Mutations in an antibody Fv modelled against tail completion protein gp17

The target was tail completion protein gp17 from Bacillaceae, or possibly one domain of it: MDSLDMFYQALKADPYISEQVGPRIKYYEYPESGDVDKPYMVLEEIAPSEPGSYADGTWLTLSVFVHVEIWSPNRTTTRLLAEKVRDHIWDTFKIRQVGGLTEYDNEVFRDARRYQGSVYREDLDQL

The starting Fv, numbered sequentially along each chain, was: VH: EVQLVQSGRGLVRPGGSLRLSCAASGFTFSSANMSWVRQGPGMGLEWVSTILVILSLKYYVDSVKGRFTISRDNSKDTLFLHMTSLRAEDTAVYYCAKLNTTPESDDYFDSWGQGTLVTVSS VL: DIVMTQSPSTLSASVGDRVTITCRASQSNDSYLAWYQQKPGKAPKLLMYKISKLHTGVPSRFSGSGSGTEFTLTISSLQTDDFATYYCQKSLAMMLTFGPGTKVEIK

Computed backbone of the complex, before any changes:
Amino acid sequence: MDSLDMFYQALKADPYISEQVGPRIKYYEYPESGDVDKPYMVLEEIAPSEPGSYADGTWLTLSVFVHVEIWSPNRTTTRLLAEKVRDHIWDTFKIRQVGGLTEYDNEVFRDARRYQGSVYREDLDQL
Amino acid sequence: EVQLVQSGRGLVRPGGSLRLSCAASGFTFSSANMSWVRQGPGMGLEWVSTILVILSLKYYVDSVKGRFTISRDNSKDTLFLHMTSLRAEDTAVYYCAKLNTTPESDDYFDSWGQGTLVTVSS
Amino acid sequence: DIVMTQSPSTLSASVGDRVTITCRASQSNDSYLAWYQQKPGKAPKLLMYKISKLHTGVPSRFSGSGSGTEFTLTISSLQTDDFATYYCQKSLAMMLTFGPGTKVEIK
């Protein structure tokens, strides 16, 4: 399972996030041709997923460590999006926010949070 | 090469039930998002339902919510659509399709099954 | 919800003609658009995605353009294999929406 694909697919399915951000969820960097007058989101894998929760000569879980940035010209929109991401990721995957920062520069608000947890292996749950 | 082979046609009375199947080969089924798309007689295409790999999250068009259930069996590389409380307006050819969903290209269907005709009539 | 329209609904053309099909979305959501080709009795086939990117094996006589709420599919020189119905498609919040289709018929 690709952790960025997990985040991307879950986040784009949320009605509020989809309404505010639309297709402007990108991996690693936002393209120079992209609209910056509307809210956008950048996802980044901080560390590769690692096996965990070993039992019976195998591993049961994979670690997830993903960075989510939200950029917007509106303070309230940026905050509400970040809270919605936090809550939605927890509700969907039980992955916790483990850090973050906010910035304001050149009339643009940035909210950058990190999410960390573990998910069960798909191939063990699919049989 | 990607192949999606669907179950044969279904005939059912209004209020009845039917389960469609779609057998996949030529790709890693357990890593693929899958959808159903239908086409009524002489009509255009209508998206019906999607099942994602992640947590088997499921989405439906409003007109089928509560009546249709999408599911998958990754051990058999098979996608299902369980339809209940069927109505005349559900009469259509039902296609299974492989859904691509990435930030670089958005959502589109890169492979389609041959279609299954479902007729709902008395 | 996005409502998609296509124009014309039916188009009669001869081999060699330049054909243009228009797809309009009820609102701009900055998502990309895909095009599908469907022949009678057959499943749809992916023609283009990301507005203008040809799917593998699609001839270069097909091209796409557009932004915002208006998108076009162009066939620069229509061939016999191109008589079909063409559908556009967009998505919002995992809800996928097709246009009503444009049928290209032999004149």
């Amino acid at each position: 399972m690709d952790s960025l694909d997990m985040f991307y697919q879950a986040l784009k399915a949320d009605p509020y996030i989809s309404e505010q951000v639309g297709p402007r969820i990108k991996y690693y960097e936002y393209p120079e041709s992209g609209d910056v007058d509307k809210p956008y989101m950048v996802l980044e894998e901080i560390a590769p997923s690692e096996p965990g929760s070993y039992a019976d000569g195998t591993w049961l879980t994979l670690s997830v460590f993903v960075h989510v940035e939200i950029w917007s010209p509106n303070r309230t929109t940026t905050r509400l999006l970040a809270e919605k991401v936090r809550d939605h990721i927890w509700d969907t995957f039980k992955i916790r926010q483990v850090g973050g920062l906010t910035e304001y520069d050149n009339e643009v608000f940035r909210d950058a949070r990190r999410y960390q947890g573990s998910v069960y292996r798909e191939d063990l749950d699919q049989l | 090469e990607v192949q999606l082979v669907q179950s044969g046609r279904g005939l059912v009375r209004p209020g009845g039930s039917l389960r469609l199947s779609c057998a996949a080969s030529g790709f890693t089924f357990s890593s693929a998002n899958m959808s159903w798309v239908r086409q009524g007689p002489g009509m255009g295409l209508e998206w019906v339902s999607t099942i994602l790999v992640i947590l088997s999250l499921k989405y439906y068009v409003d007109s089928v919510k509560g009546r249709f259930t999408i599911s998958r069996d990754n051990s058999k590389d098979t996608l299902f659509l369980h339809m209940t409380s069927l109505r005349a307006e559900d009469t259509a050819v039902y296609y299974c399709a492989k859904l691509n969903t990435t930030p670089e290209s958005d959502d589109y269907f890169d492979s389609w099954g041959q279609g299954t005709l479902v007729t709902v009539s008395s | 919800d996005i409502v998609m329209t296509q124009s014309p609904s039916t188009l009669s053309a001869s081999v060699g003609d330049r054909v243009t099909i228009t797809c309009r979305a009820s609102q701009s959501n900055d998502s990309y658009l895909a095009w599908y080709q469907q022949k009678p009795g057959k499943a749809p086939k992916l023609l283009m995605y990301k507005i203008s990117k040809l799917h593998t094996g699609v001839p270069s006589r097909f091209s796409g353009s557009g932004s915002g709420t208006e998108f076009t599919l162009t066939i620069s020189s229509l061939q016999t294999d191109d008589f079909a119905t063409y559908y556009c498609q967009k998505s919002l919040a995992m809800m996928l929406t097709f246009g009503p289709g444009t049928k290209v018929e032999i004149k």

All structures and binding effects described here were computed, and none was measured.

The first mutant was VH P103F/VL A93E. In CDR-H3, VH Pro103 had rested against target Tyr8, Lys26 and Tyr27, with a backbone hydrogen bond to Lys26. In CDR-L3, the VL Ala93 backbone had bonded to target Ser18. The pair was predicted to be strongly unfavorable for binding and was dropped. No reliable bound structure emerged. Losing proline's rigidity or crowding the alanine site could have been responsible, but the effects could not be separated.

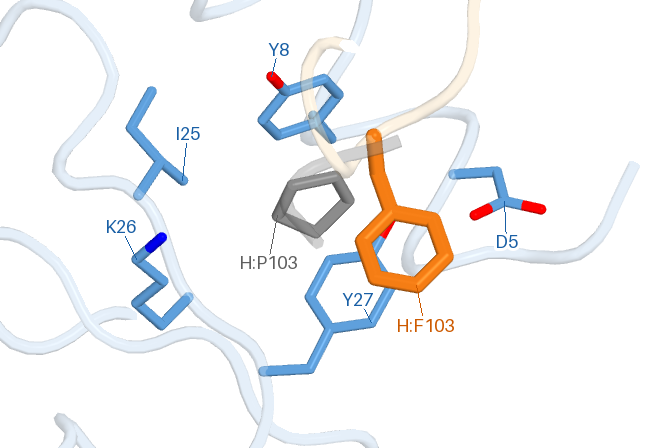
VH P103F is shown near target Tyr8, Lys26 and Tyr27, with the old side chain gray, the new one orange and target residues blue. Here and below, any dashes link polar atoms that lie close in one sampled model; the description keeps to bonds found in a majority of the models.

VH I54V/VL M94Y changed a CDR-H2 isoleucine touching target Met6 and Phe93 and a CDR-L3 methionine touching target Lys12 and Ala13. It left predicted binding essentially unchanged and was not kept. Both replacements retained those partners. The valine added target Met1 and Gln9, and the tyrosine bonded to the Gln9 backbone. These gains may have been offset as VH Thr101 lost target Gln9 and VL Ala93 lost its bond to target Ser18.

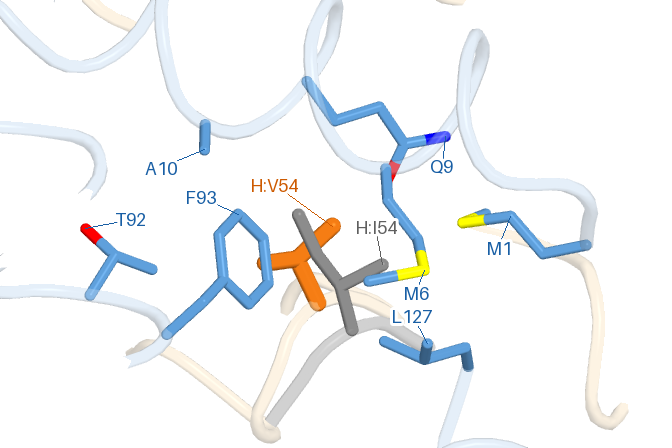
VH I54V is shown near target Met1, Met6, Gln9 and Phe93.

VH T102W replaced a CDR-H3 threonine whose backbone hydrogen-bonded to target Tyr8. With it in place, the binder underperformed the parent sequence in the prediction, and it was discarded. Its placement on the target was uncertain, so any explanation is tentative, but the large indole may have disturbed the loop's approach.

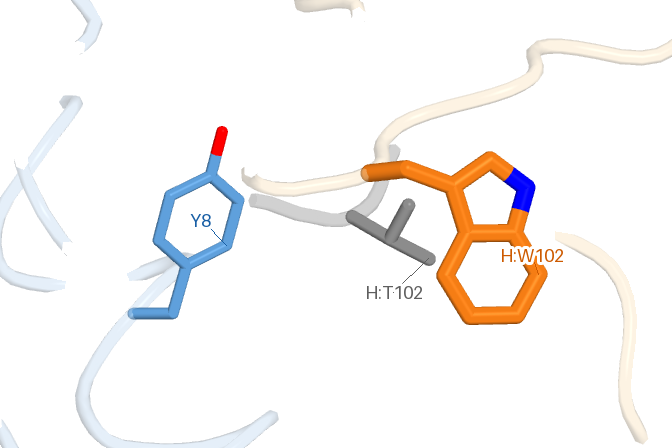
VH T102W is shown near target Tyr8.

VH D107E lengthened the CDR-H3 acid that formed a salt bridge with target Lys12. Once it was made, the modelled interaction was preserved, and the parent sequence stayed. Glutamate formed the same bridge, probably because the flexible lysine could accommodate either length.

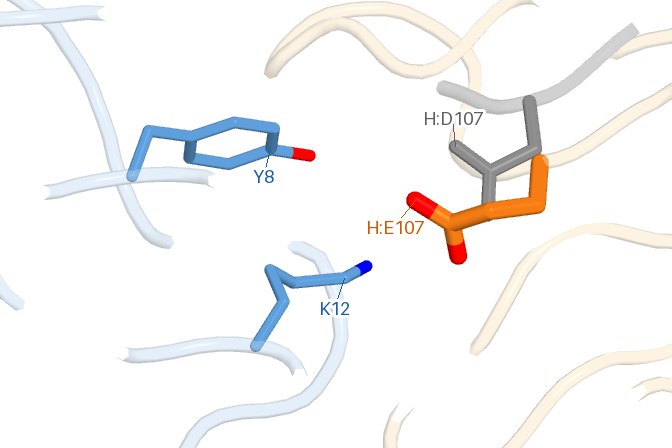
VH D107E is shown near target Tyr8 and Lys12.

VH L57I altered a CDR-H2 leucine lying against target Thr92. Predicted binding held steady, and leucine was retained. Isoleucine only grazed Thr92, suggesting that this contact contributed little.

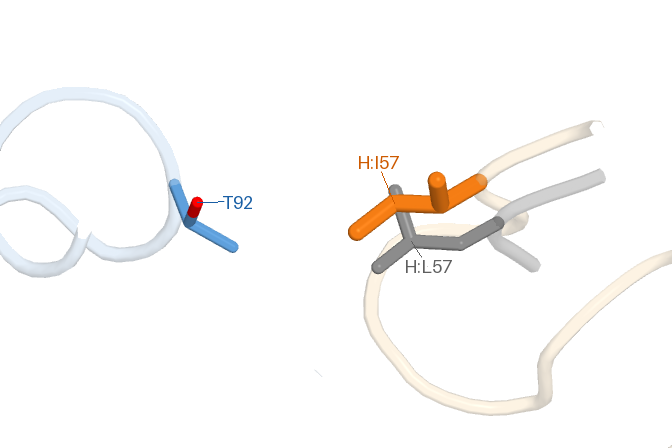
VH L57I is shown near target Thr92.

VH L57K/D107S changed both the leucine on target Thr92 and the aspartate paired with target Lys12. The calculation showed steady binding, and neither mutation was adopted. Both new residues made only marginal contact, and the salt bridge disappeared. VH Leu55 and Tyr59 lost target Phe93 and Ala13, respectively, while VH Thr101 gained target Lys12. The bridge appeared dispensable in this combination, perhaps because it was exposed to water.

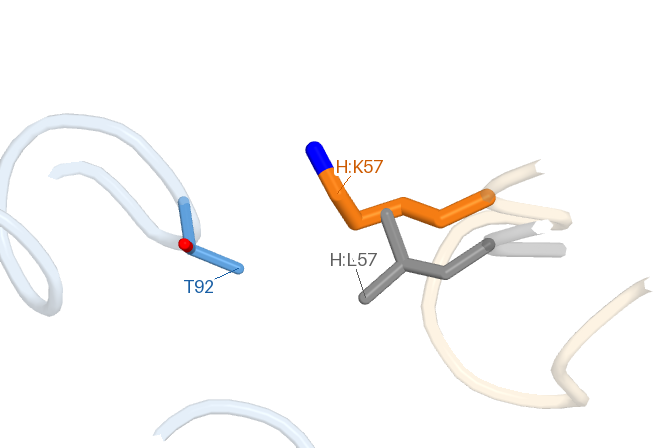
VH L57K is shown near target Thr92.

VL A93Y enlarged the alanine whose backbone bonded to target Ser18. It was predicted to be strongly unfavorable and was rejected. As with the earlier mutant carrying glutamate here, no dependable complex was obtained. This time the position was tested alone, suggesting that there was little room for a large side chain.

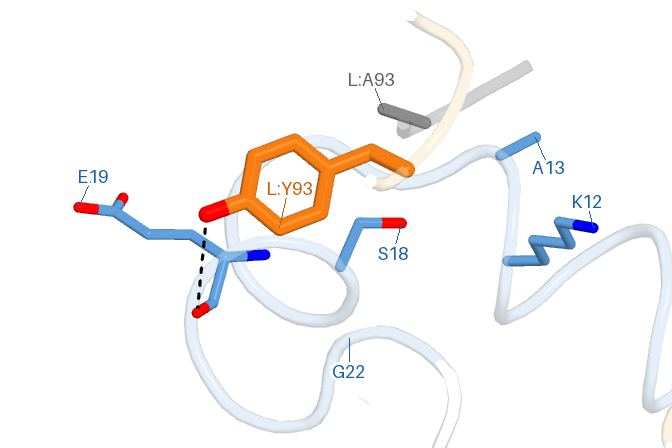
VL A93Y is shown near target Lys12, Ala13, Ser18 and Glu19.

VH T101S removed a methyl group from the CDR-H3 threonine that leaned on target Gln9. It greatly strengthened predicted binding, and this mutant became the parent sequence. Serine hydrogen-bonded to both Gln9 and Lys12 on the target helix, probably because its unbranched side chain let the hydroxyl turn toward them. CDR-H2 also adjusted, with VH Leu55 gaining target Met6 and VH Ile54 leaving target Phe93.

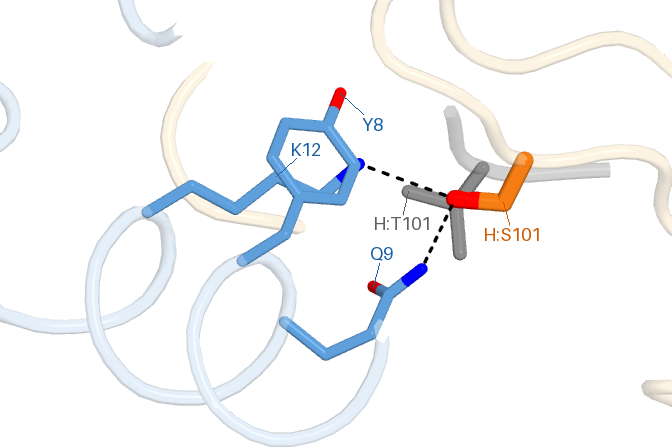
VH T101S is shown near target Tyr8, Gln9 and Lys12.

VH I54L changed the branching of an isoleucine that now touched target Met1, Asp5, Met6 and Gln9. The mutant fell short of the parent sequence in modelled binding and was set aside. Leucine kept Gln9 but exchanged the other partners for target Ala10 and Phe93, and VH Leu55 lost target Met6. A side chain branched close to the backbone seemed to fit the target's N-terminal end better.

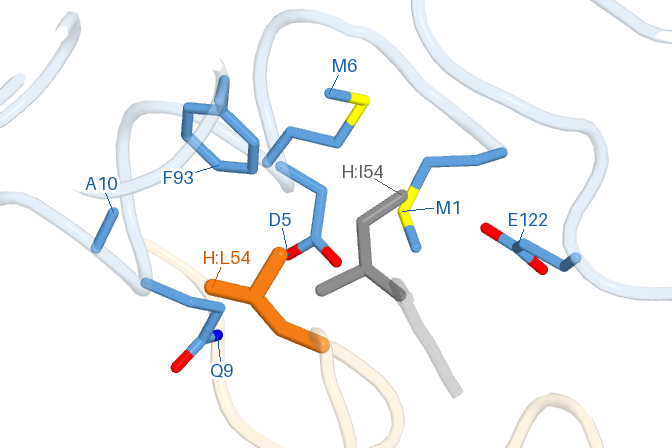
VH I54L is shown near target Met1, Asp5, Met6, Gln9, Ala10 and Phe93.

VH L52Y put an aromatic ring in place of a CDR-H2 leucine packed against target Gln9. The predicted interaction was severely undermined, so leucine stayed. Tyrosine still touched Gln9 and found no new partner, while VH Leu55 lost target Met6. The ring may have displaced the loop, although the contacts hardly explained so large an effect.

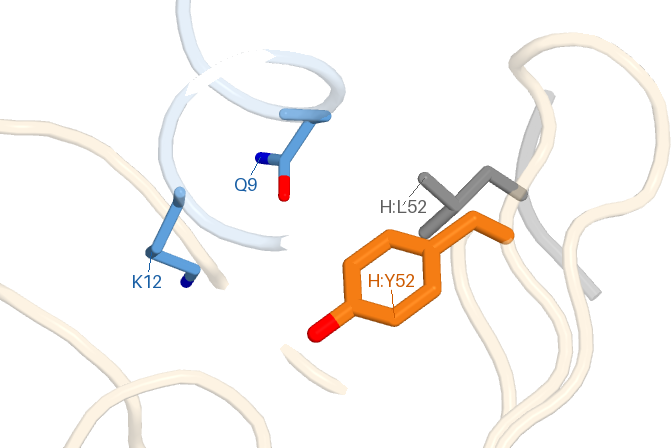
VH L52Y is shown near target Gln9 and Lys12.

VH Y59N/VL S28Y changed a CDR-H2 tyrosine resting on target Ala13 and a CDR-L1 serine with no consistent target contact. Predicted binding weakened sharply, and both were discarded. The new tyrosine packed against target Lys38 and hydrogen-bonded to it, but the asparagine made no lasting contact. VH Leu55 traded target Met6 for Thr92, and VH Ile54 regained target Phe93. Uncovering Ala13 was a plausible cost, though neither mutation was tested alone.

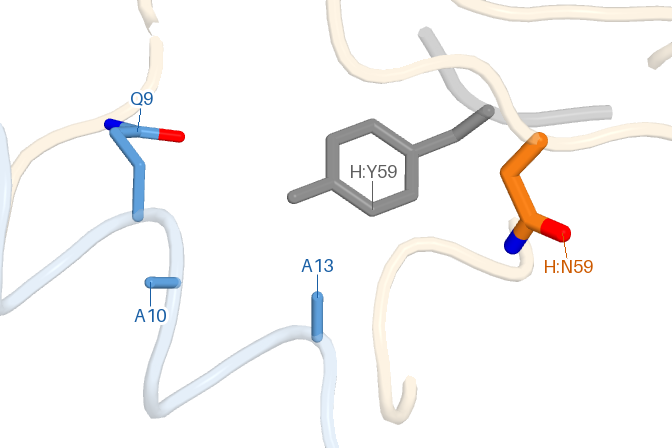
VH Y59N is shown near target Gln9, Ala10 and Ala13.

VH S101Y replaced the serine bonded to target Gln9 and Lys12. The model showed much looser binding, and serine was retained. Tyrosine packed against both residues and bonded to the backbone of target Gln9 and Ala13, but the Fv shifted. Despite gains that included a salt bridge from VH Asp106 to target Lys12, VH Leu52, VH Leu55 and VL Met94 lost target Gln9, Met6 and Lys12, respectively. Taken with threonine, this suggested a site best suited to a very small hydroxyl side chain.

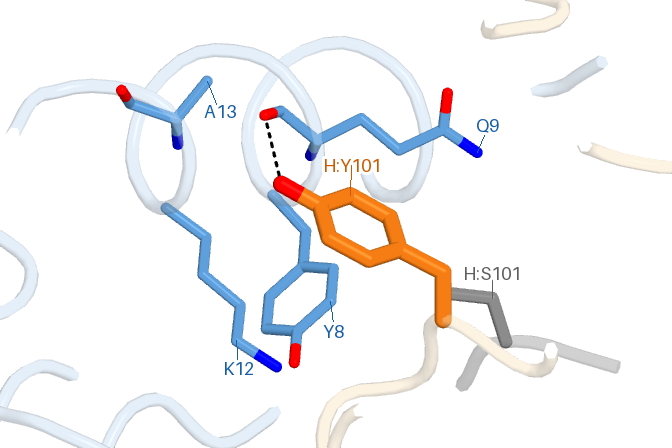
VH S101Y is shown near target Tyr8, Gln9, Lys12 and Ala13.

VL D30E extended a CDR-L1 aspartate that touched target Pro23 and formed a salt bridge with target Arg24. It was computed to be unfavorable for binding and was dropped. Glutamate kept both interactions but lay near the like charge of target Asp35. Across the interface, VH Ile54 lost target Gln9 and VH Leu55 lost target Met6. The extra length may have brought repulsion or nudged the Fv out of position.

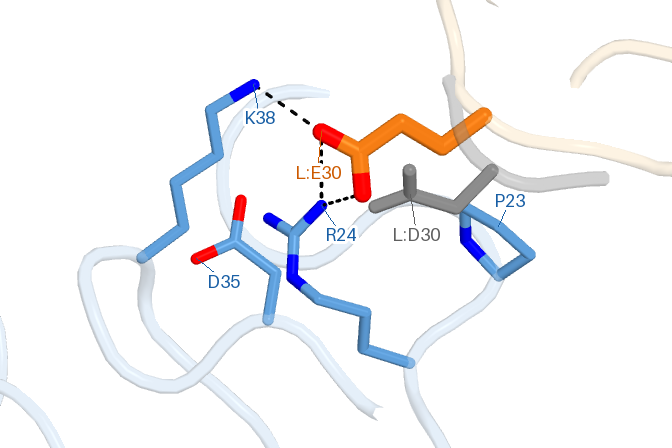
VL D30E is shown near target Pro23, Arg24, Asp35 and Lys38.

VH Y59N/VL S31I changed the tyrosine on target Ala13 together with a CDR-L1 serine touching target Pro23. It greatly weakened predicted binding and was not kept. Asparagine again lacked a stable contact, and isoleucine only brushed Pro23. VH Leu55 lost target Met6 as VH Ile54 regained target Phe93. The similar results with different partner mutations cast suspicion on Y59N without isolating it.

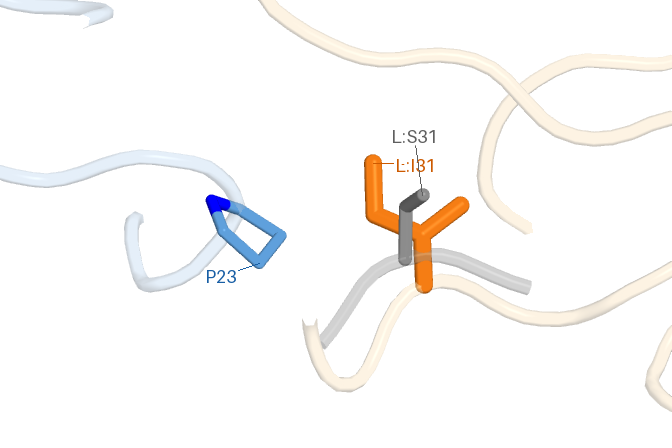
VL S31I is shown near target Pro23.

VL L92F replaced a CDR-L3 leucine that by now scarcely reached target Ser18. This mutant outperformed the parent sequence in the prediction and took its place. The phenyl ring lay across target Pro15, Ser18 and Glu19, and the VH Ser56 backbone gained a hydrogen bond to target Glu122. The broad, flat ring probably covered surface that leucine could not, and aromatic rings often pack well against proline.

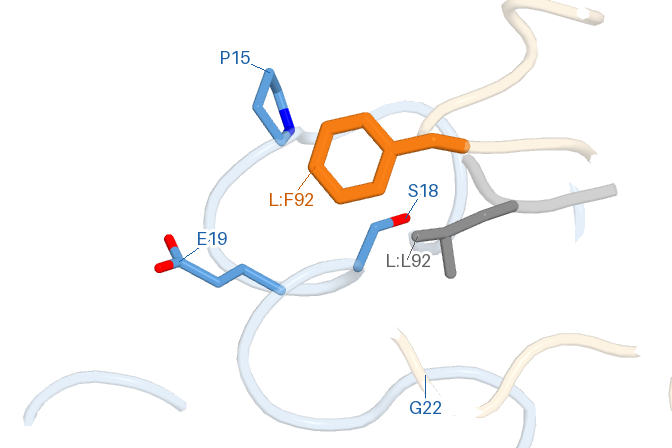
VL L92F is shown near target Pro15, Ser18 and Glu19.

VH V53A/I54V shortened adjacent CDR-H2 residues, a valine that just reached target Glu122 and the isoleucine on target Met1, Asp5, Met6 and Gln9. The modelled interaction was strengthened, and both mutations entered the parent sequence. Alanine remained marginal to Glu122, the new valine kept only Asp5 and Met6, and VL Ala93 lost a contact with target Ala13. These contacts did not explain the gain, though a slimmer loop may have seated more easily. I54V had earlier appeared only in a neutral pair, so neither mutation could be credited alone.

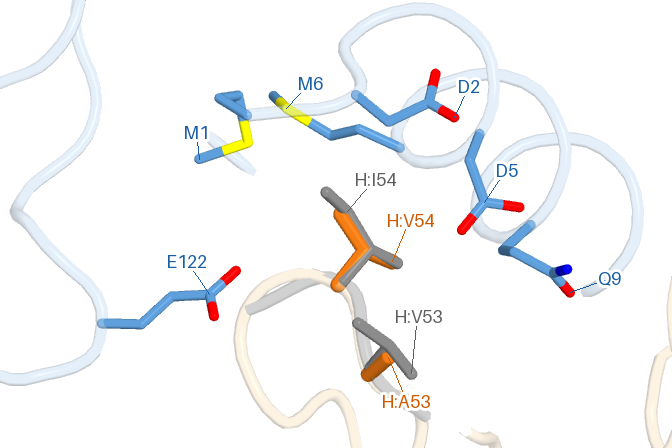
VH V53A/I54V is shown near target Met1, Asp5, Met6, Gln9 and Glu122.

VL D30H/F92I changed the aspartate, then touching target Pro23 and bridging to target Arg24 and Lys38, and the phenylalanine on target Pro15, Ser18 and Glu19. Predicted binding weakened, and the parent sequence stood. Histidine kept Pro23 but formed no salt bridge, while isoleucine, like the original leucine, made only glancing contact with Ser18. Losing the charge, the ring or both could have accounted for the decline.

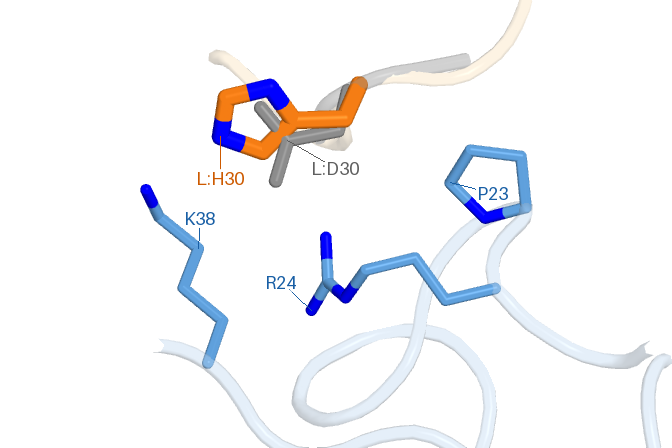
VL D30H is shown near target Pro23, Arg24 and Lys38.

The best design overall carried VH V53A/I54V/T101S and VL L92F, had a confidently modelled interface, and was predicted to bind far better than the starting Fv: VH: EVQLVQSGRGLVRPGGSLRLSCAASGFTFSSANMSWVRQGPGMGLEWVSTILAVLSLKYYVDSVKGRFTISRDNSKDTLFLHMTSLRAEDTAVYYCAKLNSTPESDDYFDSWGQGTLVTVSS VL: DIVMTQSPSTLSASVGDRVTITCRASQSNDSYLAWYQQKPGKAPKLLMYKISKLHTGVPSRFSGSGSGTEFTLTISSLQTDDFATYYCQKSFAMMLTFGPGTKVEIK

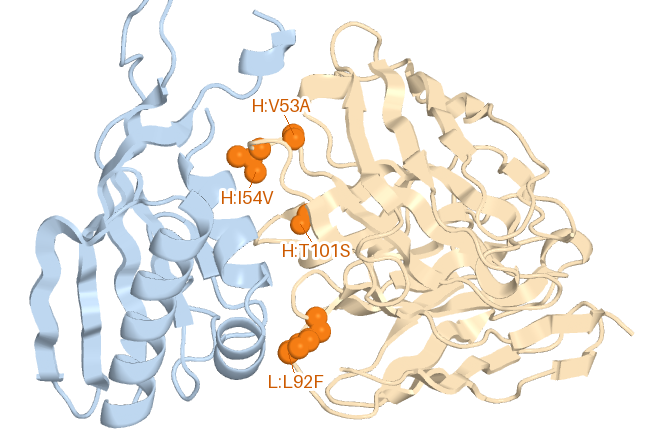
The whole final complex is shown with the target pale blue, the binder pale orange and the side chains that differ from the start as orange spheres.

Against this target, the predictions favored a close fit along the helix carrying Met6, Tyr8, Gln9, Lys12 and Ala13. The clearest preference was for serine at VH 101, hydrogen-bonding to target Gln9 and Lys12. Beside it, VH Thr102 and Pro103 supplied backbone bonds to target Tyr8 and Lys26. In CDR-H2, the favored arrangement was compact and nonpolar: VH Leu52 on target Gln9, the VH Ala53 and Val54 pair with the valine on target Asp5 and Met6, and VH Leu55 among target Met1, Met6, Phe93, Val119 and Glu122. Loss of the Leu55 contact with Met6 repeatedly accompanied weaker predicted binding, although it was never shown to be the cause. VH Tyr59 on target Ala13 also appeared worth preserving.

On the light chain, the predictions favored an aromatic ring at VL 92 over target Pro15, Ser18 and Glu19, a small residue at VL 93, and a short acid at VL 30 facing target Arg24 and Lys38. VH 57 and 107 tolerated the substitutions tried. The predictions argued against large aromatics at VH 52, 101 and 102 and VL 93, leucine at VH 54, and glutamate at VL 30. VH P103F and Y59N also looked risky, though each was tested only alongside another mutation.